# Nanobody mutations against a Roseivirga DUF4296 domain-containing protein

The target is a DUF4296 domain-containing protein from Roseivirga.

Target sequence: MKKVFLYVVVIIVFSCGKKEEGPADILSQEQMVSLLIDIREAEGKVATVTISKDSANIVYKELERRIFEKQQVDSALYQKSYDYYLLHTKKFIEITNVVIDSLKMRQQYLTSGRRSSK

Starting nanobody, numbered sequentially along the chain: QVQLQESGGGLVQAGGSLRLSCAASGRTSSIFVMGWFRQAPGKEREFVAAIYWGEGTTNYADSVKGRFTISRDNAKNTVYLQMNSLKPEDTAVYYCAAIVIDDDDDLYLYWGQGTQVTVSS

Computed backbone of the complex, before any changes:
Amino acid sequence: MKKVFLYVVVIIVFSCGKKEEGPADILSQEQMVSLLIDIREAEGKVATVTISKDSANIVYKELERRIFEKQQVDSALYQKSYDYYLLHTKKFIEITNVVIDSLKMRQQYLTSGRRSSK
Amino acid sequence: QVQLQESGGGLVQAGGSLRLSCAASGRTSSIFVMGWFRQAPGKEREFVAAIYWGEGTTNYADSVKGRFTISRDNAKNTVYLQMNSLKPEDTAVYYCAAIVIDDDDDLYLYWGQGTQVTVSS
């Protein structure tokens, strides 16, 4: 009885705060854009460090882990969502265009205000 | 601002052993991986072995698996490459390398000056 009451209270609070949209277990387009911006940036950072394929993969996997941790996203959910959007070409193009535009803005910011410390 | 200093190179007969050391100094707190590369005359620099700073996971090139062992002394910020069953084709300049990932997830690559290993038949 007491444990069941606690579960009901917790469930009600969380359920009232959220709405499902699209497939319930897929990241939104906005979340995919945010992750892909960070992932593409990480890929670019690793590409500037030309050491070996094995070392590059190791470093990339650590950057990827940090991205998923910071954005609080499960890597399996990301992969499932990526595969879903690939099969829905119109949505994937929309995501990709926003990612490209956002990366261009980041490059312009870094170029105009590049810090010399580090 | 990481400096790497290799030591332990030299001349050895085929089938022999050498132990290379690489001491890191400077701002070493964000080192993520250290490793060894080698370059023979007229060839491109190639990966030999690497060790992760956290878990101590290791990776090896296929050509050295079972013969070379990479290890780390965390207290000394030093990595070692134990090279056993050396072959003439292991003759190269061996370079220590370190990859730093800072708090902003920026990458930095540092190289040592290299140490010569010569394996005579």

All structures and binding outcomes here are computed predictions rather than measurements.

## Mutant 1: I101→P, D106→E, L107→R, L109→V

In the binder's CDR3 loop, I101 touches target E62, L63 and R66, and D106 forms a salt bridge with target K45. L107 rests against target K45, V46, V49, V59 and L63, and L109 against target V49 and I51. What happens when all four change?

Prediction: Binding weakens greatly, and the starting design remains the running best. The mutant cannot be placed reliably on the target. One likely cost is putting a charged arginine into a mostly hydrophobic patch.

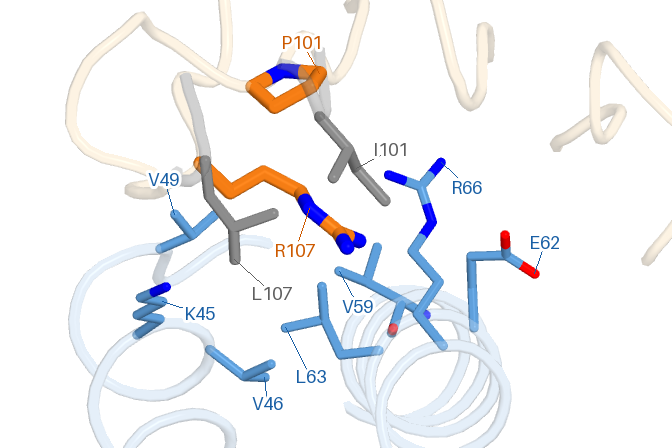
L107→R and I101→P overlaid on the earlier pose, with old side chains gray, new ones orange, and target residues including V46, V49 and L63 blue. Dashes in these pictures mark polar contacts in a single prediction; only those that persist from model to model count as bonds in the text.

## Mutant 2: N59→P, I101→V, D105→R, L107→E

Binder N59, in CDR2, touches target I58. D105 forms salt bridges with target R66 and K70 and a backbone hydrogen bond to K45, while binder I101 and L107 both meet target L63. How do these replacements fare?

Prediction: They weaken binding sharply, leaving no dependable pose. Arginine at 105 may repel the target's basic residues, and glutamate at 107 is probably costly to bury.

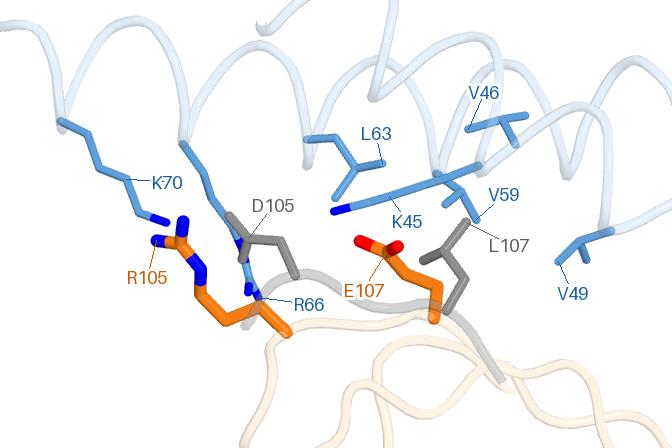
L107→E and D105→R overlaid on the earlier pose, near target K45, L63, R66 and K70.

## Mutant 3: D102→Y, L109→F

Binder D102, in CDR3, only grazes target R66, whereas L109 lies against target V49 and I51. What do aromatic rings do here?

Prediction: Binding becomes much weaker, and the new contacts are uncertain. Phenylalanine is hydrophobic like leucine, but its ring may fit this surface less well. The tyrosine could also contribute.

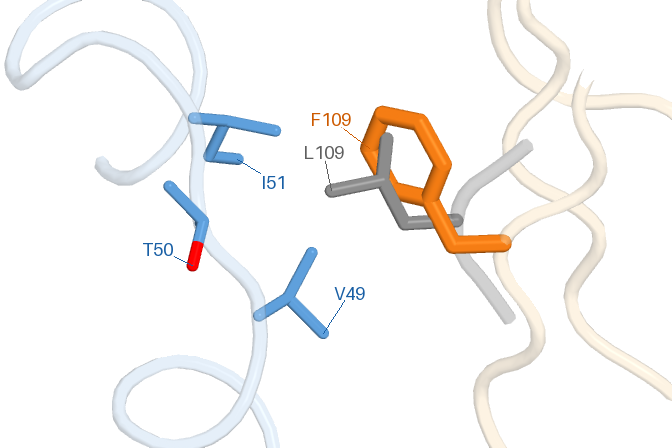
L109→F beside target V49, T50 and I51.

## Mutant 4: D102→E, L109→Y

Binder position 102, near target R66, now keeps its charge, while tyrosine replaces the leucine on target V49 and I51. Which way does binding move?

Prediction: This pair weakens binding, with no clear docking arrangement. A second loss with a ring at 109 suggests that shape matters there, though neither mutant changes that position alone.

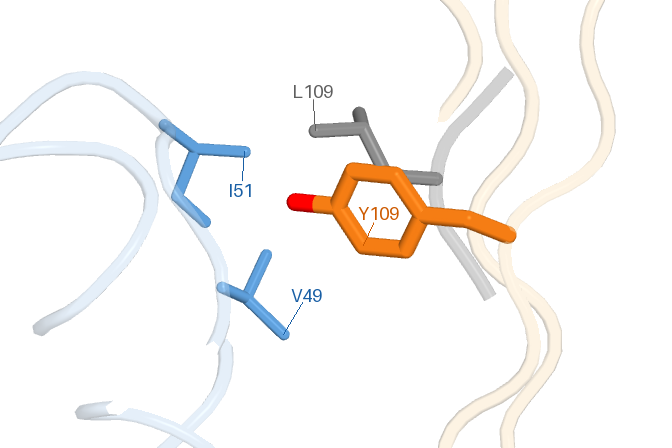
L109→Y beside target V49 and I51.

## Mutant 5: F32→L, V33→L, Y52→L, D105→G

In the binder's CDR1, F32 contacts target I58, V59 and E62, and V33 brushes target V59. Y52, in CDR2, leans on target I58, and D105 pairs with target R66 and K70. What is the net effect of three leucines and a glycine?

Prediction: Binding is about unchanged, so the mutations are not kept. L33 reaches target I58 and V59, L52 meets target I58 and E62, and binder E55 gains a salt bridge to target R65. However, L32 and G105 make only glancing contacts, and I101 loses its packing. The gains and losses plausibly cancel.

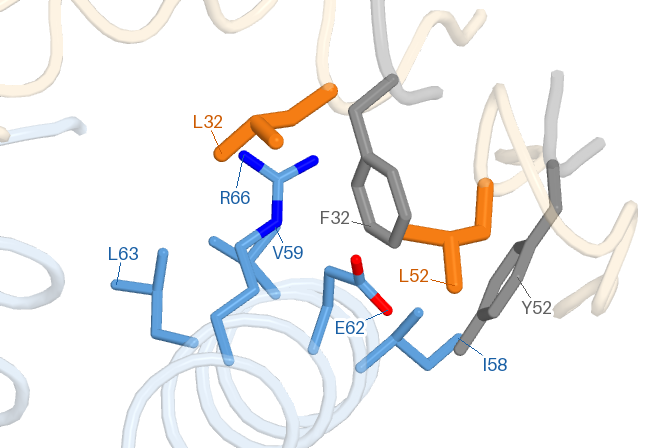
F32→L and Y52→L with target I58, V59, E62, L63 and R66.

## Mutant 6: Y52→V, I99→K

Binder Y52 touches target I58, and I99, in CDR3, sits against target I51 and V59. How does the interface respond to valine and lysine?

Prediction: Binding weakens severely, and no trustworthy pose emerges. Lysine probably pays to shed water beside two nonpolar residues, while valine may be too short to replace the tyrosine.

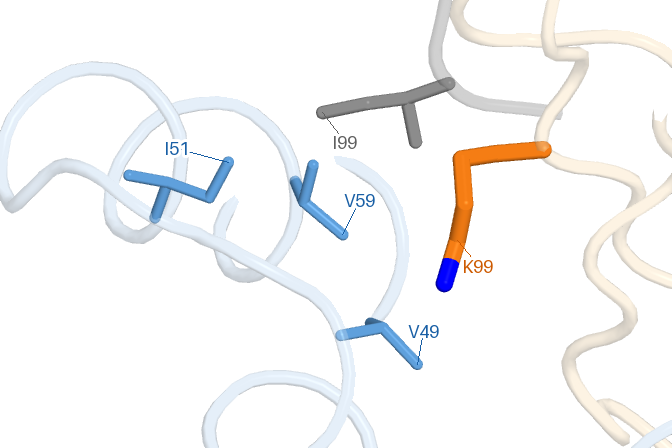
I99→K among target V49, I51 and V59.

## Mutant 7: F32→L, Y52→L, D104→Y, Y108→H

Binder F32 and Y52 share contact with target I58. In CDR3, D104 skims target K45 and K118, and Y108 has no consistent partner. What does this combination do?

Prediction: It weakens binding, and the structure is too uncertain to show why. Both leucines also occur in the neutral mutant 5, so the difference appears to lie in the accompanying mutations.

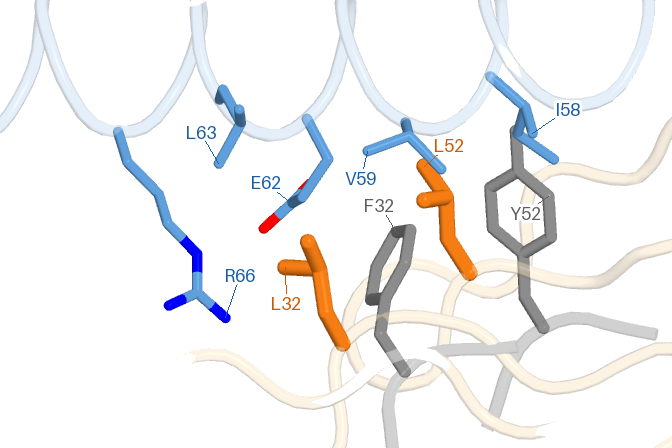
F32→L and Y52→L near target I58, V59, E62, L63 and R66.

## Mutant 8: Y52→M, I99→K, L107→D, L109→M

Binder Y52 meets target I58, while I99, L107 and L109 together cover target V46, V49, I51, V59 and L63. What follows from two methionines and two charges?

Prediction: Binding is far weaker, with no reliable placement. Methionine preserves nonpolar character, so the charges at 99 and 107 are the likelier problem, echoing mutants 1, 2 and 6.

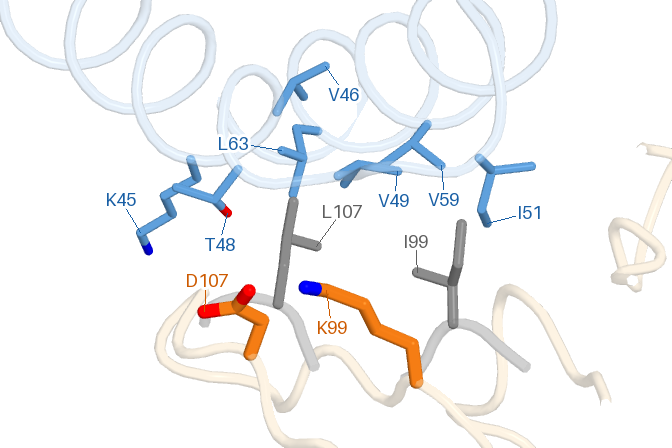
L107→D and I99→K facing target residues including V46, V49, I51 and V59.

## Mutant 9: D105→G, Y108→S

Binder D105 bridges to target R66 and K70, and Y108 makes no lasting target contact. Does shrinking both matter?

Prediction: The pair weakens binding, and the starting design is still the running best. The pose is unresolved. Since D105→G is tolerated in mutant 5, lost salt bridges may not be the whole explanation, and Y108 might help support the loop.

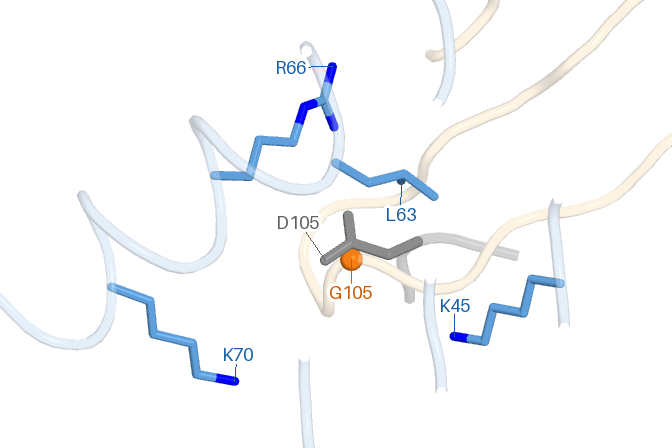
D105→G near target K45, L63, R66 and K70.

## Mutant 10: V33→W, I99→L

Binder V33 scarcely reaches target V59, while I99 contacts target I51 and V59. What comes of enlarging one and reshaping the other?

Prediction: Binding strengthens, and this mutant becomes the running best. W33 now lies against target I51, L99 retains target V59, and D105 adds contact with target L63. The large indole plausibly covers hydrophobic surface beyond valine's reach, although the two mutations cannot be credited separately.

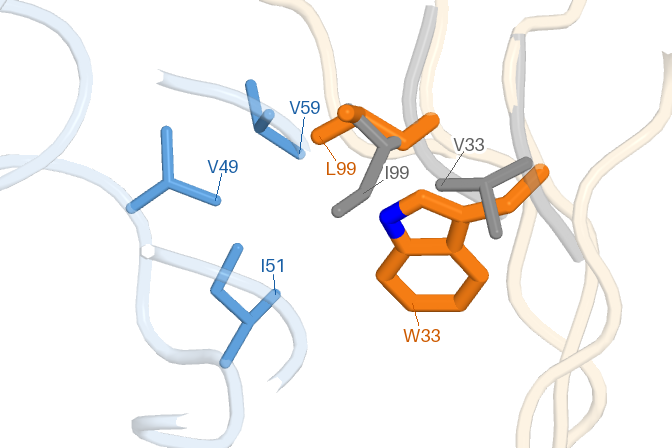
I99→L and V33→W with target V49, I51 and V59.

## Mutant 11: Y52→G, L109→P

In the new running best, Y52 touches target I58 and hydrogen-bonds to target S55. L109 still covers target V49 and I51. How do glycine and proline compare?

Prediction: They weaken binding greatly. G52 has no stable target contact, and F32, I101 and D105 each lose one. P109 keeps both partners, and binder D104 and W111 gain contacts with target K118 and I51, respectively. Losing the side chain at 52 probably outweighs these gains, and proline may also strain CDR3.

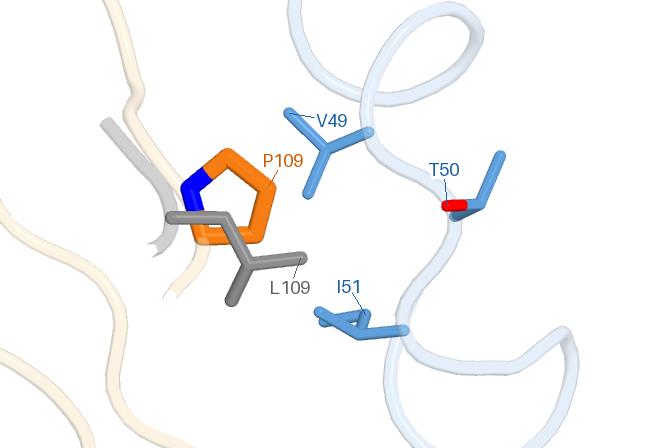
L109→P beside target V49, T50 and I51.

## Mutant 12: Y52→L, E55→R, L99→V, D105→G

Binder Y52 contacts target S55 and I58, while its CDR2 neighbour E55 has no steady partner. L99 touches target V59, and D105 engages target K45, L63, R66 and K70. What results from changing all four?

Prediction: Together they strengthen binding, and all four join W33 in the running best. L52 meets target I58 and E62. R55 forms a salt bridge with target E62, though it also lies against the like-charged target R65. V99 and G105 make only light contact. F32 shifts from target I58 toward L63 and R66, binder W33 adds target V59, and I101 loses contacts. The new charge pair and CDR1 packing may more than repay the lost D105 bridges.

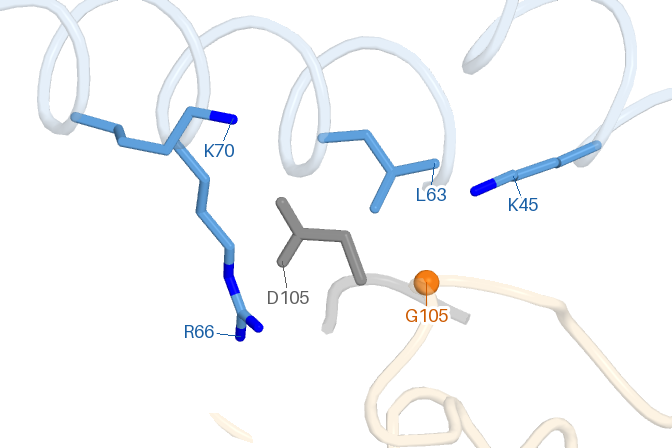
D105→G with target K45, L63, R66 and K70.

## Mutant 13: F32→L, W33→L

Binder F32 now spans target V59, E62, L63 and R66, and W33 covers target I51, S55 and V59. What happens with leucine at both positions?

Prediction: Binding weakens markedly. L33 packs against target I58 and V59, but L32 only skims the helix. In CDR2, R55 loses its salt bridge, T57 its packing and N59 its hydrogen bond. The two rings may therefore help seat the neighbouring loop as well as cover surface.

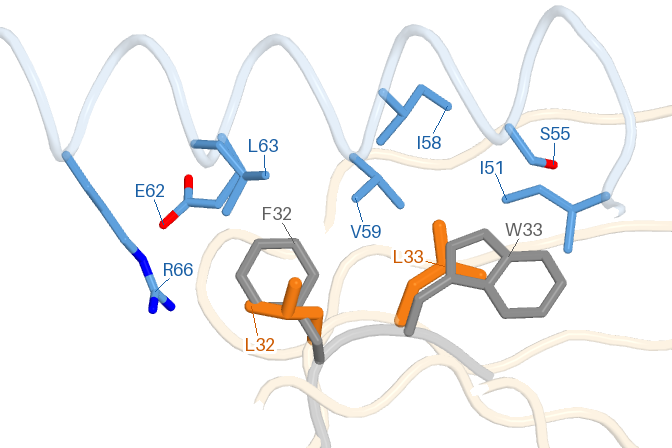
F32→L and W33→L facing target residues including I51, V59, E62 and L63.

## Mutant 14: T57→S, G105→N

Binder T57, in CDR2, rests on target I58, and G105 just brushes target K45. What is the effect of removing a methyl group and adding an amide side chain?

Prediction: The result is much weaker binding. N105 hydrogen-bonds to target K45 and R66, and I101 regains target L63 and R66. However, F32 trades those two for target I58, S57 loses contact, and L52 leaves target E62. CDR3 may be gaining contacts at the expense of more useful ones.

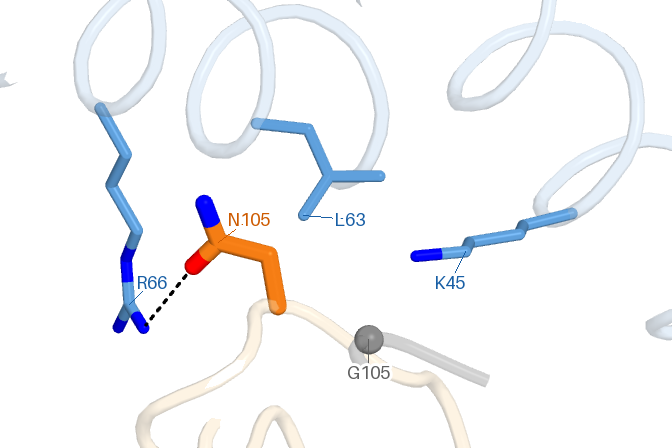
G105→N beside target K45, L63 and R66.

## Mutant 15: V99→A, G105→P

Binder V99 and G105 lightly touch target I51 and K45, respectively. How do alanine and proline perform there?

Prediction: They weaken binding substantially, and no credible pose remains. The slight original contacts do not explain this. Proline may forbid a loop shape that glycine allows, or alanine may leave a cavity.

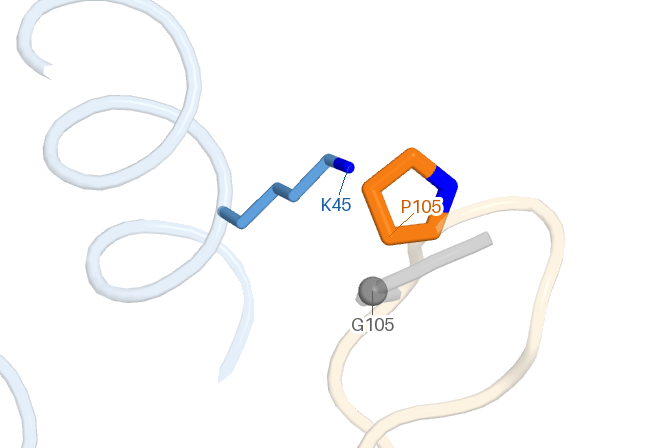
G105→P overlaid on the earlier pose, near target K45.

## Mutant 16: F32→L, R55→H, G105→S, Y108→L

Binder F32 lies along the target helix from V59 to R66, and binder R55 pairs with target E62. G105 grazes target K45, and Y108 grazes target V49. Where does this set leave binding?

Prediction: Binding ends up far weaker. H55 hydrogen-bonds to target E62 and R65, and S105 makes a backbone hydrogen bond to target K45. But the salt bridge disappears, L32 makes little contact, and positions 108 and 109 lose target V49. The added hydrogen bonds apparently cannot cover those losses.

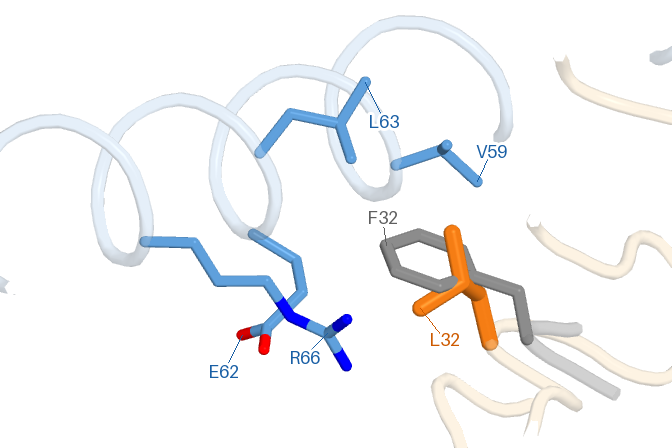
F32→L beside target V59, E62, L63 and R66.

## Mutant 17: G105→D, L109→V

Binder G105 has a faint contact with target K45, and L109 sits on target V49 and I51. What if aspartate returns and the leucine is shortened?

Prediction: This weakens binding greatly. D105 does not recover its salt bridges, although V109 keeps both partners. Binder F47, T57 and N59 lose contacts with target S52, I58 and S55, respectively. An unpaired charge or a shorter side chain may shift how the whole nanobody sits.

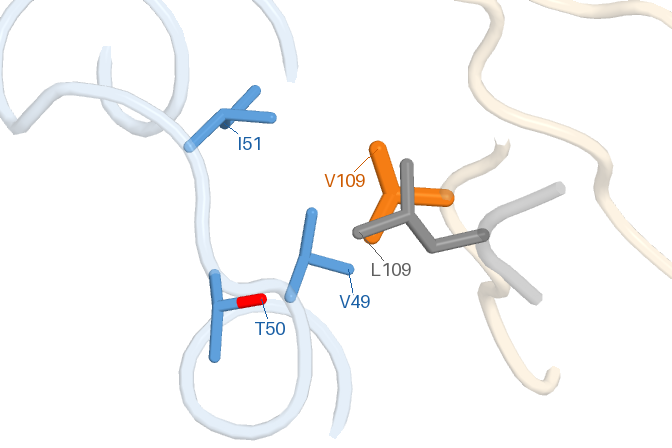
L109→V beside target V49, T50 and I51.

## Mutant 18: N59→R, D106→S

Binder N59 hydrogen-bonds to target S55 and touches target I58, while D106 pairs with target K45. What do these two mutations do?

Prediction: Binding weakens sharply, so neither is kept. The pose is uncertain, but serine cannot form the salt bridge, and arginine may be too long for asparagine's place.

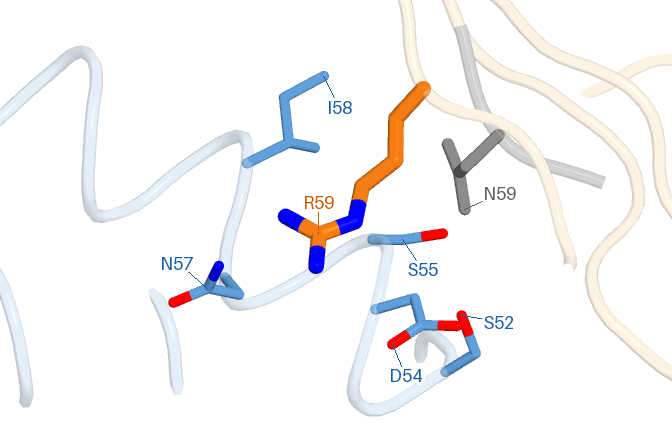
N59→R near target S52, D54, S55, N57 and I58.

## The final design and what the target wants

The overall best is mutant 12, carrying V33→W, Y52→L, E55→R, I99→V and D105→G. This set is predicted to strengthen binding greatly over the start, with moderate confidence in the modelled interface.

Final sequence: QVQLQESGGGLVQAGGSLRLSCAASGRTSSIFWMGWFRQAPGKEREFVAAILWGRGTTNYADSVKGRFTISRDNAKNTVYLQMNSLKPEDTAVYYCAAVVIDDDGDLYLYWGQGTQVTVSS

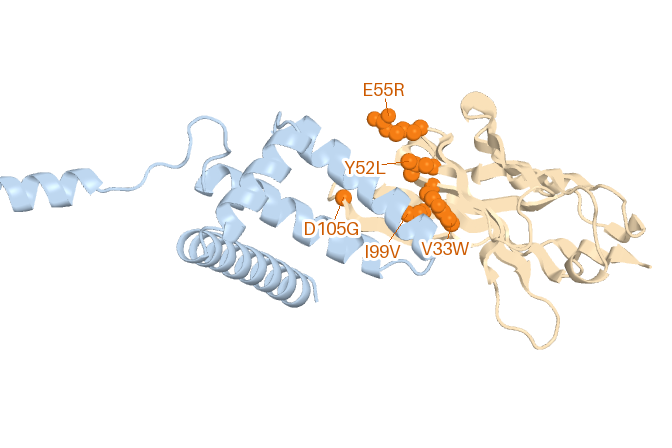
The final complex, with the target pale blue, the binder pale orange and side chains that differ from the start as orange spheres.

Every mutant combines mutations, so preferences at single positions are inferences. The predictions favor broad hydrophobic coverage: aromatic F32 on target V59 and L63, aromatic W33 on target I51 and V59, and leucines at 107 and 109 over target V46, V49 and I51. Binder L52 and T57 cover target I58, while framework F37 and F47 meet target I51 and S52.

Around this core, they favor matched polar partners: binder R55 with target E62, binder N59 with target S55, and binder D106 with target K45, which also makes a backbone hydrogen bond with binder D104. In the final design, they favor valine at 99 and glycine at 105. They argue against charges at binder positions 99 and 107, aromatic rings at 109, prolines in CDR3, and shrinking position 52 below leucine.